# Mutations in a nanobody designed against OCRL inositol polyphosphate-5-phosphatase

Target, OCRL: QLPLDFDNNGTEDPPLKIPKEIWLLVDHLYKHACQEEDLFQTPGMQNELQDIIDCLDTTIPVTIPGSNHSVAEALLIFLEALPEPVVCYELYNNCLDSALDSRLCRQVISQLPRVHRNVFRYLMAFLRELLKYSQYNNLNANMIATLFASLMIRPPPKVSGRQSAQERQKSIDFILSFLLSGDEE

Starting binder, a nanobody (numbered sequentially, as is the target): EVQLQASGGGLVQAGGSLRLSCAASGSSIKNMIVAWYRQSPGKERELVAKSYEKLKFYADSVKGRFTISNDAAKNTVDLQMNSLKPEDTAVYYCNAREVPRLIGSEGDYDVWGQGTQVTVSS

Every structure and binding outcome described here was computed rather than measured.

## 1. Pro100 to Ile and Leu102 to Asn

With these CDR3 mutations, predicted binding was better than that of the starting design, and the mutant became the running best. Ile100 stayed against target Glu80 and Leu151 and added a backbone hydrogen bond to Glu80, plausibly through the amide hydrogen that proline lacks. The polar Asn102 lay against target Gln41, whereas leucine had met Met143 and Leu147.

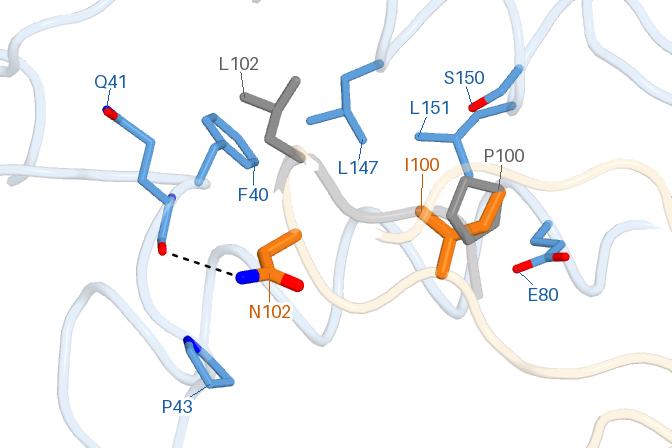
Pro100 to Ile and Leu102 to Asn near target Gln41, Glu80 and Leu151, with old side chains gray, new ones orange and target residues blue. Each close-up shows one of several predicted models, with close polar atoms joined by dashes; the text counts only contacts that most of the models share.

## 2. Phe57 to Asp and Asp108 to Phe

The modelled interface after these mutations was far worse than that of the running best. In CDR2, Phe57 had covered target Phe78, Ala81, Leu82 and Pro83, a nonpolar patch ill suited to a carboxylate, and Asp57 reached only Pro83. New contacts from Phe108 in CDR3 to target Arg154 and Pro155 evidently did not compensate.

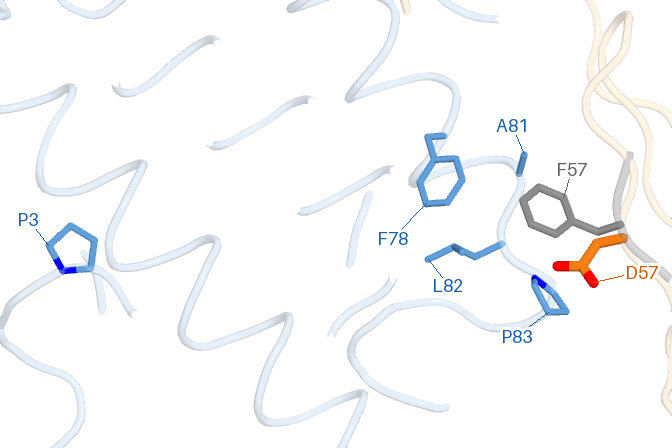
Phe57 to Asp beside target Phe78, Ala81, Leu82 and Pro83.

## 3. Arg97 to His and Arg101 to Asn

These CDR3 mutations were predicted to disfavor complex formation and were dropped. The arginines had formed salt bridges with target Glu80 and Glu73, respectively. Both bridges became hydrogen bonds, suggesting that these acidic residues prefer positively charged partners.

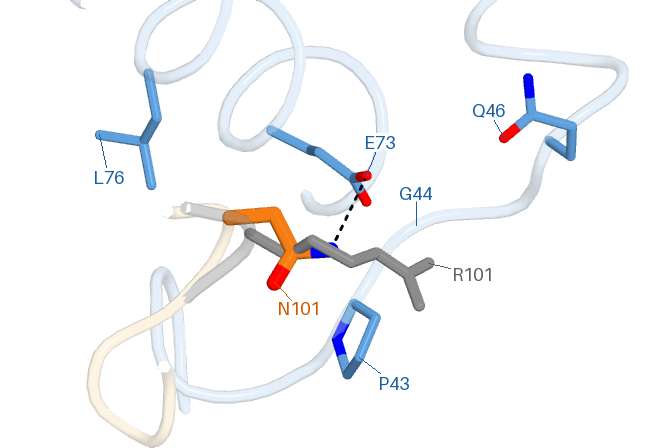
Arg101 to Asn beside target Pro43, Glu73 and Leu76.

## 4. Tyr52 to Phe, Lys54 to Ser, Val99 to Pro and Tyr109 to Glu

Computed binding after these mutations surpassed that of the running best, and all four were carried forward. In CDR2, Phe52 added target Leu49 to its nonpolar partners Ile53 and Ile77, while Ser54 replaced a salt bridge to target Asp54 with a hydrogen bond. In CDR3, Pro99 settled against target Ile77, and Glu109 brought a complementary charge to target Arg162, forming a salt bridge. Their individual contributions could not be separated.

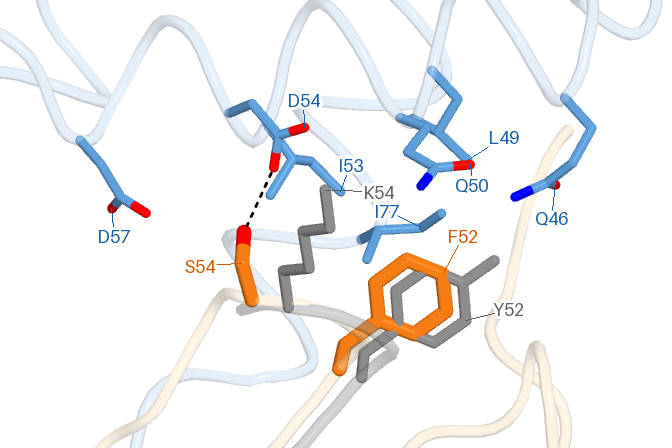
Tyr52 to Phe and Lys54 to Ser beside target Leu49, Ile53, Asp54 and Ile77.

## 5. Ile33 to Leu, Phe52 to Tyr, Arg101 to Lys and Asn102 to Thr

This mutant's predicted interface was about equal to that of the running best, which was retained. Leu33 in CDR1 met target Glu80 and Ala81, as isoleucine had. Tyr52 and Lys101 each gained a hydrogen bond to target Gln46, and Thr102 added target Phe40. Against this, the salt bridge to target Glu73 and the hydrogen bond from binder Lys50 to target Leu82 disappeared, so gains and losses may have cancelled.

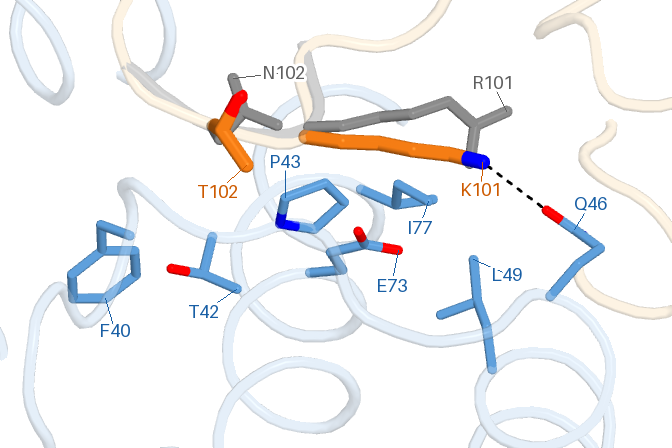
Arg101 to Lys and Asn102 to Thr near target Phe40, Gln46 and Glu73.

## 6. Lys50 to Trp and Glu109 to Lys

In the model, these mutations strongly disfavored complex formation, and neither was kept. Lys50 in CDR2 had hydrogen-bonded to the backbone of target Glu80 and Leu82, an arrangement that a bulky indole probably cannot reproduce. Lys109 reversed the charge that had paired with target Arg162. Neither new residue held a stable contact with the target.

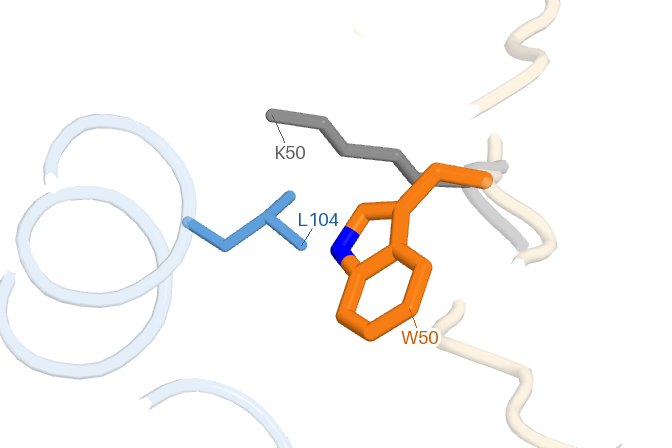
Lys50 to Trp with target Leu104, the old binder superimposed on the new pose.

## 7. Ile33 to Leu, Ser54 to Arg, Glu98 to Asp and Arg101 to Ile

Binding after these mutations was predicted to be far worse than that of the running best. The mutant could not be placed reliably on the target, so its contacts offered no explanation. Ile101 necessarily removed the charge paired with target Glu73, and Arg54 was much larger than the serine bonded to target Asp54. Leu33 had been tolerated in mutant 5, and Glu98 had only grazed the target.

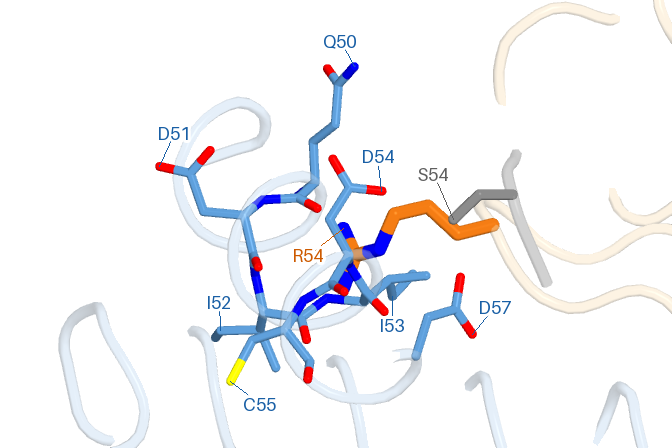
Ser54 to Arg near target Gln50, Asp54 and Asp57, the mutant superimposed on the earlier design's pose.

## 8. Lys50 to Phe, Ile103 to Phe and Glu106 to His

The computed interface for these mutations fell far below that of the running best, and no dependable binding mode emerged. The Phe50 side chain could not donate lysine's hydrogen bonds. In CDR3, Ile103 had nestled among target Phe40, Gln41, Met143 and Leu147, where a ring might be too bulky, and Glu106 had rested on target Leu147 and Ser150. The cause remained unresolved.

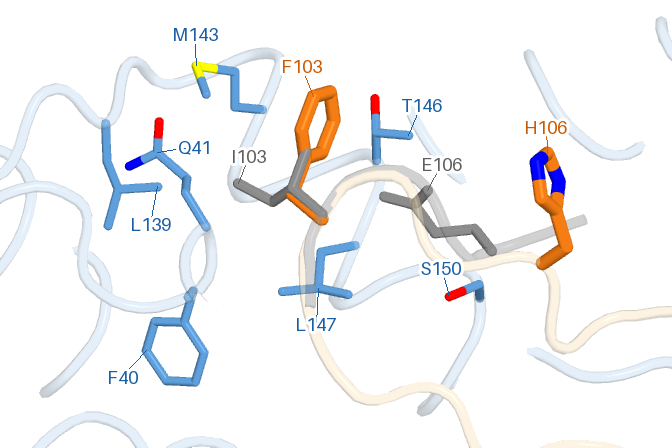
Ile103 to Phe and Glu106 to His near target Phe40, Met143, Leu147 and Ser150.

## 9. Glu53 to Gln, Arg97 to Lys and Gly104 to Gln

These mutations were predicted to favor complex formation, and the mutant became the running best. Lys97 preserved the salt bridge to target Glu80. Gln53 in CDR2 gave up a hydrogen bond to target Gln46, and Gln104 in CDR3 only brushed target Gln41. The contacts did not explain the gain, although removing a negative charge near an acidic target helix may have helped.

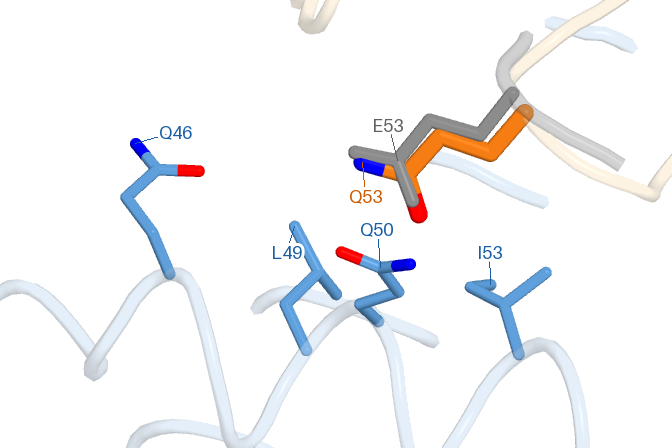
Glu53 to Gln beside target Gln46, Gln50 and Ile53.

## 10. Lys50 to Arg, Pro99 to Phe, Arg101 to Thr and Ile103 to Ser

Modelled binding after these mutations was far weaker than that of the running best. Arg50 kept the positive charge and the hydrogen bond to target Leu82, but lost the one to Glu80. Thr101 gave up the salt bridge to target Glu73, and the small, polar Ser103 lost target Met143 and Leu147 along with the backbone hydrogen bond to Phe40. Phe99 spread over more of the target, but binder Ile100 lost its hold on target Glu80.

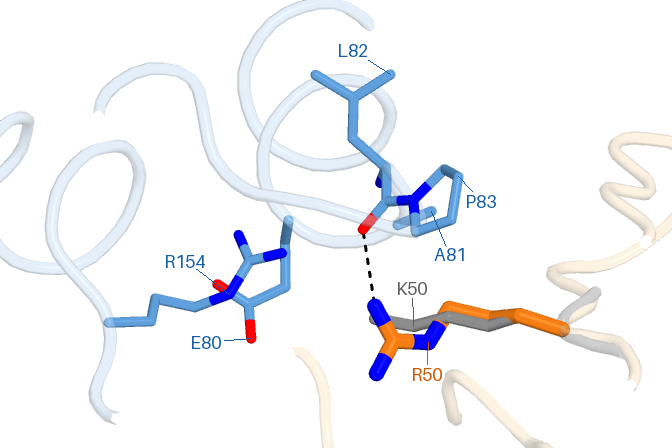
Lys50 to Arg beside target Glu80, Leu82 and Arg154.

## 11. Phe57 to Ile and Asn102 to Gln

The interface for this pair was predicted to be worse than that of the running best. Gln102 lay against target Gln41 as asparagine had, but Ile57 retained only target Pro83 from the patch that phenylalanine had covered. Hydrophobicity alone thus seemed insufficient at binder position 57, where the ring's reach probably mattered.

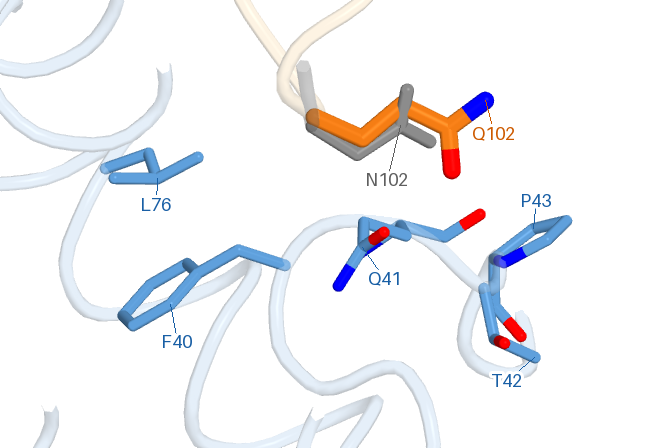
Asn102 to Gln beside target Phe40, Gln41 and Pro43.

## 12. Leu55 to Arg and Ile100 to Trp

These mutations were computed to disfavor complex formation and were discarded. Arg55 in CDR2 formed salt bridges with target Glu21 and Asp57 but lost leucine's contact with target Phe78. Trp100 kept its backbone hydrogen bond while its packing shifted from target Glu80 toward Leu147 and Ser150. Binder Phe57 also lost target Phe78 and Leu82, so the new charge pairs may have come at the cost of nonpolar packing.

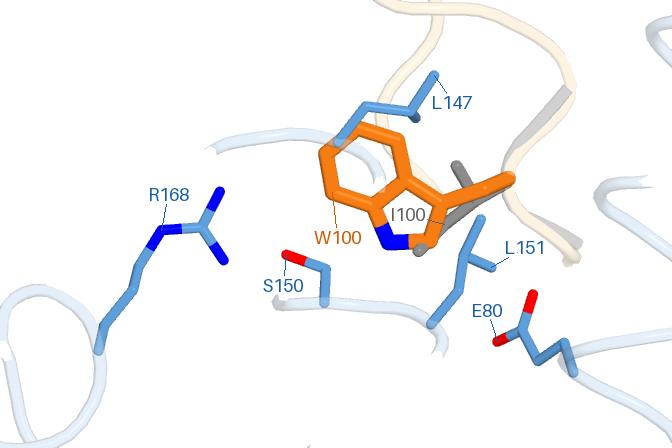
Ile100 to Trp beside target Glu80, Leu147, Ser150 and Leu151.

## 13. Ile33 to Asn, Phe52 to Trp and Phe57 to Tyr

Predicted binding after these mutations was much poorer than that of the running best. The polar Asn33 lost target Ala81 and scarcely reached Glu80, Trp52 lost target Leu49, and Tyr57 lost target Phe78 and Leu82. Packing thinned at all three positions, suggesting that this surface accommodates added polarity or bulk poorly.

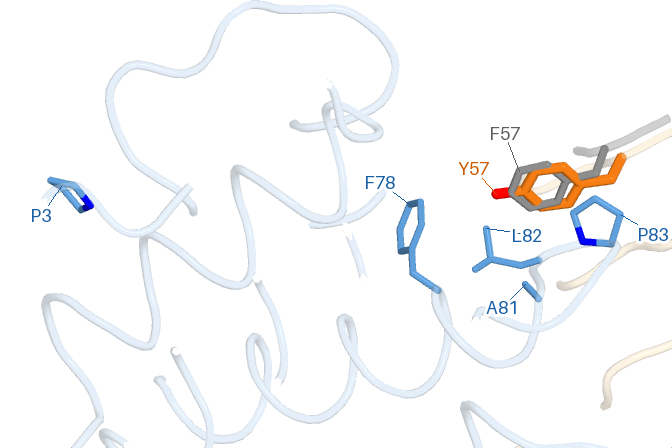
Phe57 to Tyr beside target Phe78, Ala81, Leu82 and Pro83.

## 14. Asn31 to Gln and Asn102 to Ile

The modelled interface for this pair was on par with that of the running best, which stood. Gln31 in CDR1 still touched target Gln46 but lost asparagine's hydrogen bond to it. Ile102 extended its contacts from target Gln41 to Phe40, Thr42 and Pro43, with no net benefit for the pair.

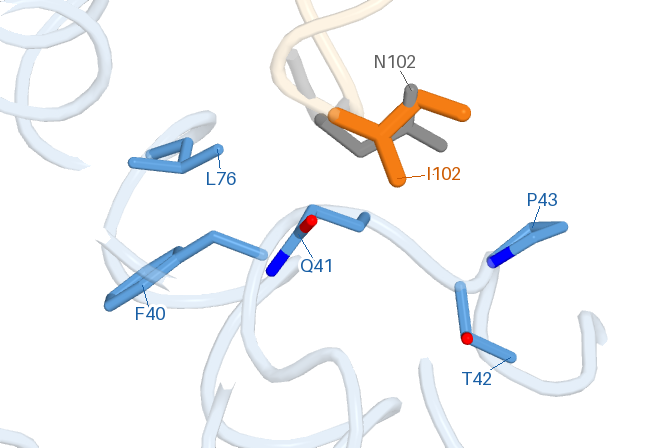
Asn102 to Ile beside target Phe40, Gln41, Thr42 and Pro43.

## 15. Asn31 to Asp and Leu55 to Ile

These mutations were predicted to leave complex formation essentially unaffected and were not adopted. Like its isomer leucine, Ile55 lay against target Ile53 and Phe78. Asp31 lost the hydrogen bond to target Gln46, again suggesting that this bond contributed little.

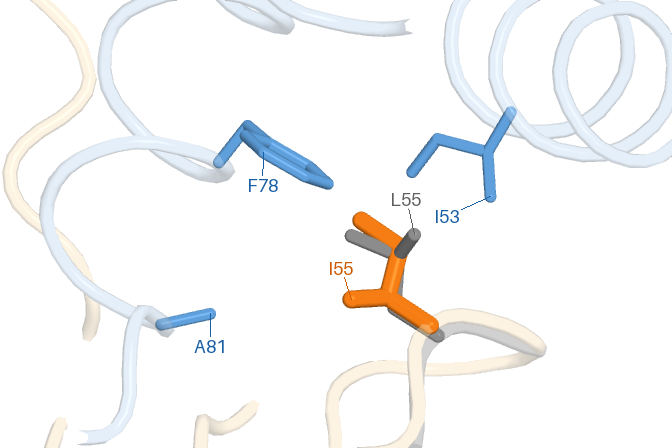
Leu55 to Ile beside target Ile53, Phe78 and Ala81.

## 16. Lys50 to Tyr, Gln53 to Leu, Phe57 to Tyr and Pro99 to Ala

Computed binding after these mutations was far worse than that of the running best, and the mutant had no reliable placement from which to read contacts. It altered the lysine bonded to the target backbone, the phenylalanine covering target Phe78 to Pro83, and the proline against target Ile77, whereas Gln53 had been peripheral. No single cause could be assigned.

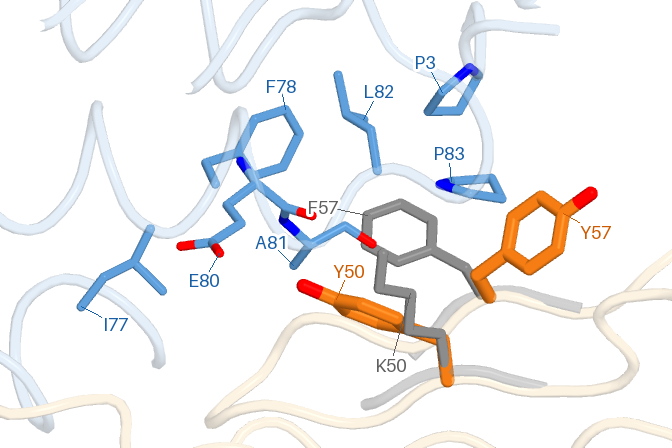
Lys50 to Tyr and Phe57 to Tyr near target Phe78, Glu80, Leu82 and Pro83, the mutant superimposed on the earlier design's pose.

## Final design and what the predictions favor

The best design combined the mutations of mutants 1, 4 and 9. Its interface was modelled with confidence and predicted to be far better than the starting one.

Final binder: EVQLQASGGGLVQAGGSLRLSCAASGSSIKNMIVAWYRQSPGKERELVAKSFQSLKFYADSVKGRFTISNDAAKNTVDLQMNSLKPEDTAVYYCNAKEPIRNIQSEGDEDVWGQGTQVTVSS

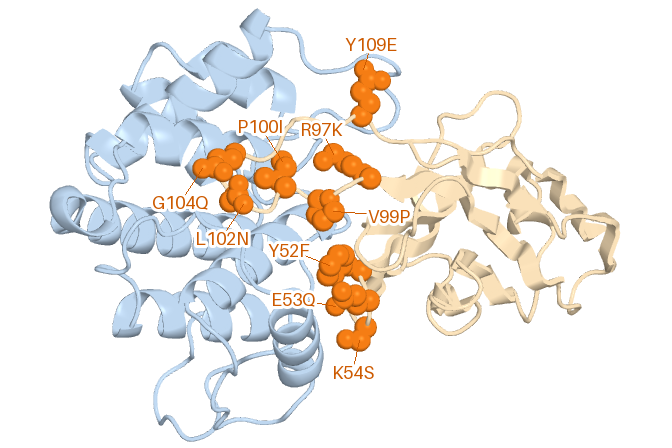
The final complex, with the target pale blue, the binder pale orange and side chains that differ from the start as orange spheres.

The predictions favored a closely fitted nonpolar core: binder Phe57 over target Phe78, Ala81, Leu82 and Pro83, Phe or Tyr at 52 against target Leu49, Ile53 and Ile77, and Leu or Ile at 33 and 55. In CDR3, they favored Pro99 on target Ile77, Ile100 with its backbone bonded to target Glu80, and Ile103 against target Phe40, Met143 and Leu147.

The preferred polar partners were binder Lys50 for the backbone of target Glu80 and Leu82, Lys or Arg at 97 and 101 toward target Glu80 and Glu73, Ser54 for target Asp54, and Glu109 for target Arg162. Binder positions 31 and 102 tolerated several side chains.

Every mutant that replaced Lys50 or Phe57, even conservatively, was predicted to bind worse, although each also carried other mutations. With that caveat, the predictions argued against changing those two residues, removing the charges at binder positions 97 and 101, reversing that at 109, or trading nonpolar packing for extra salt bridges.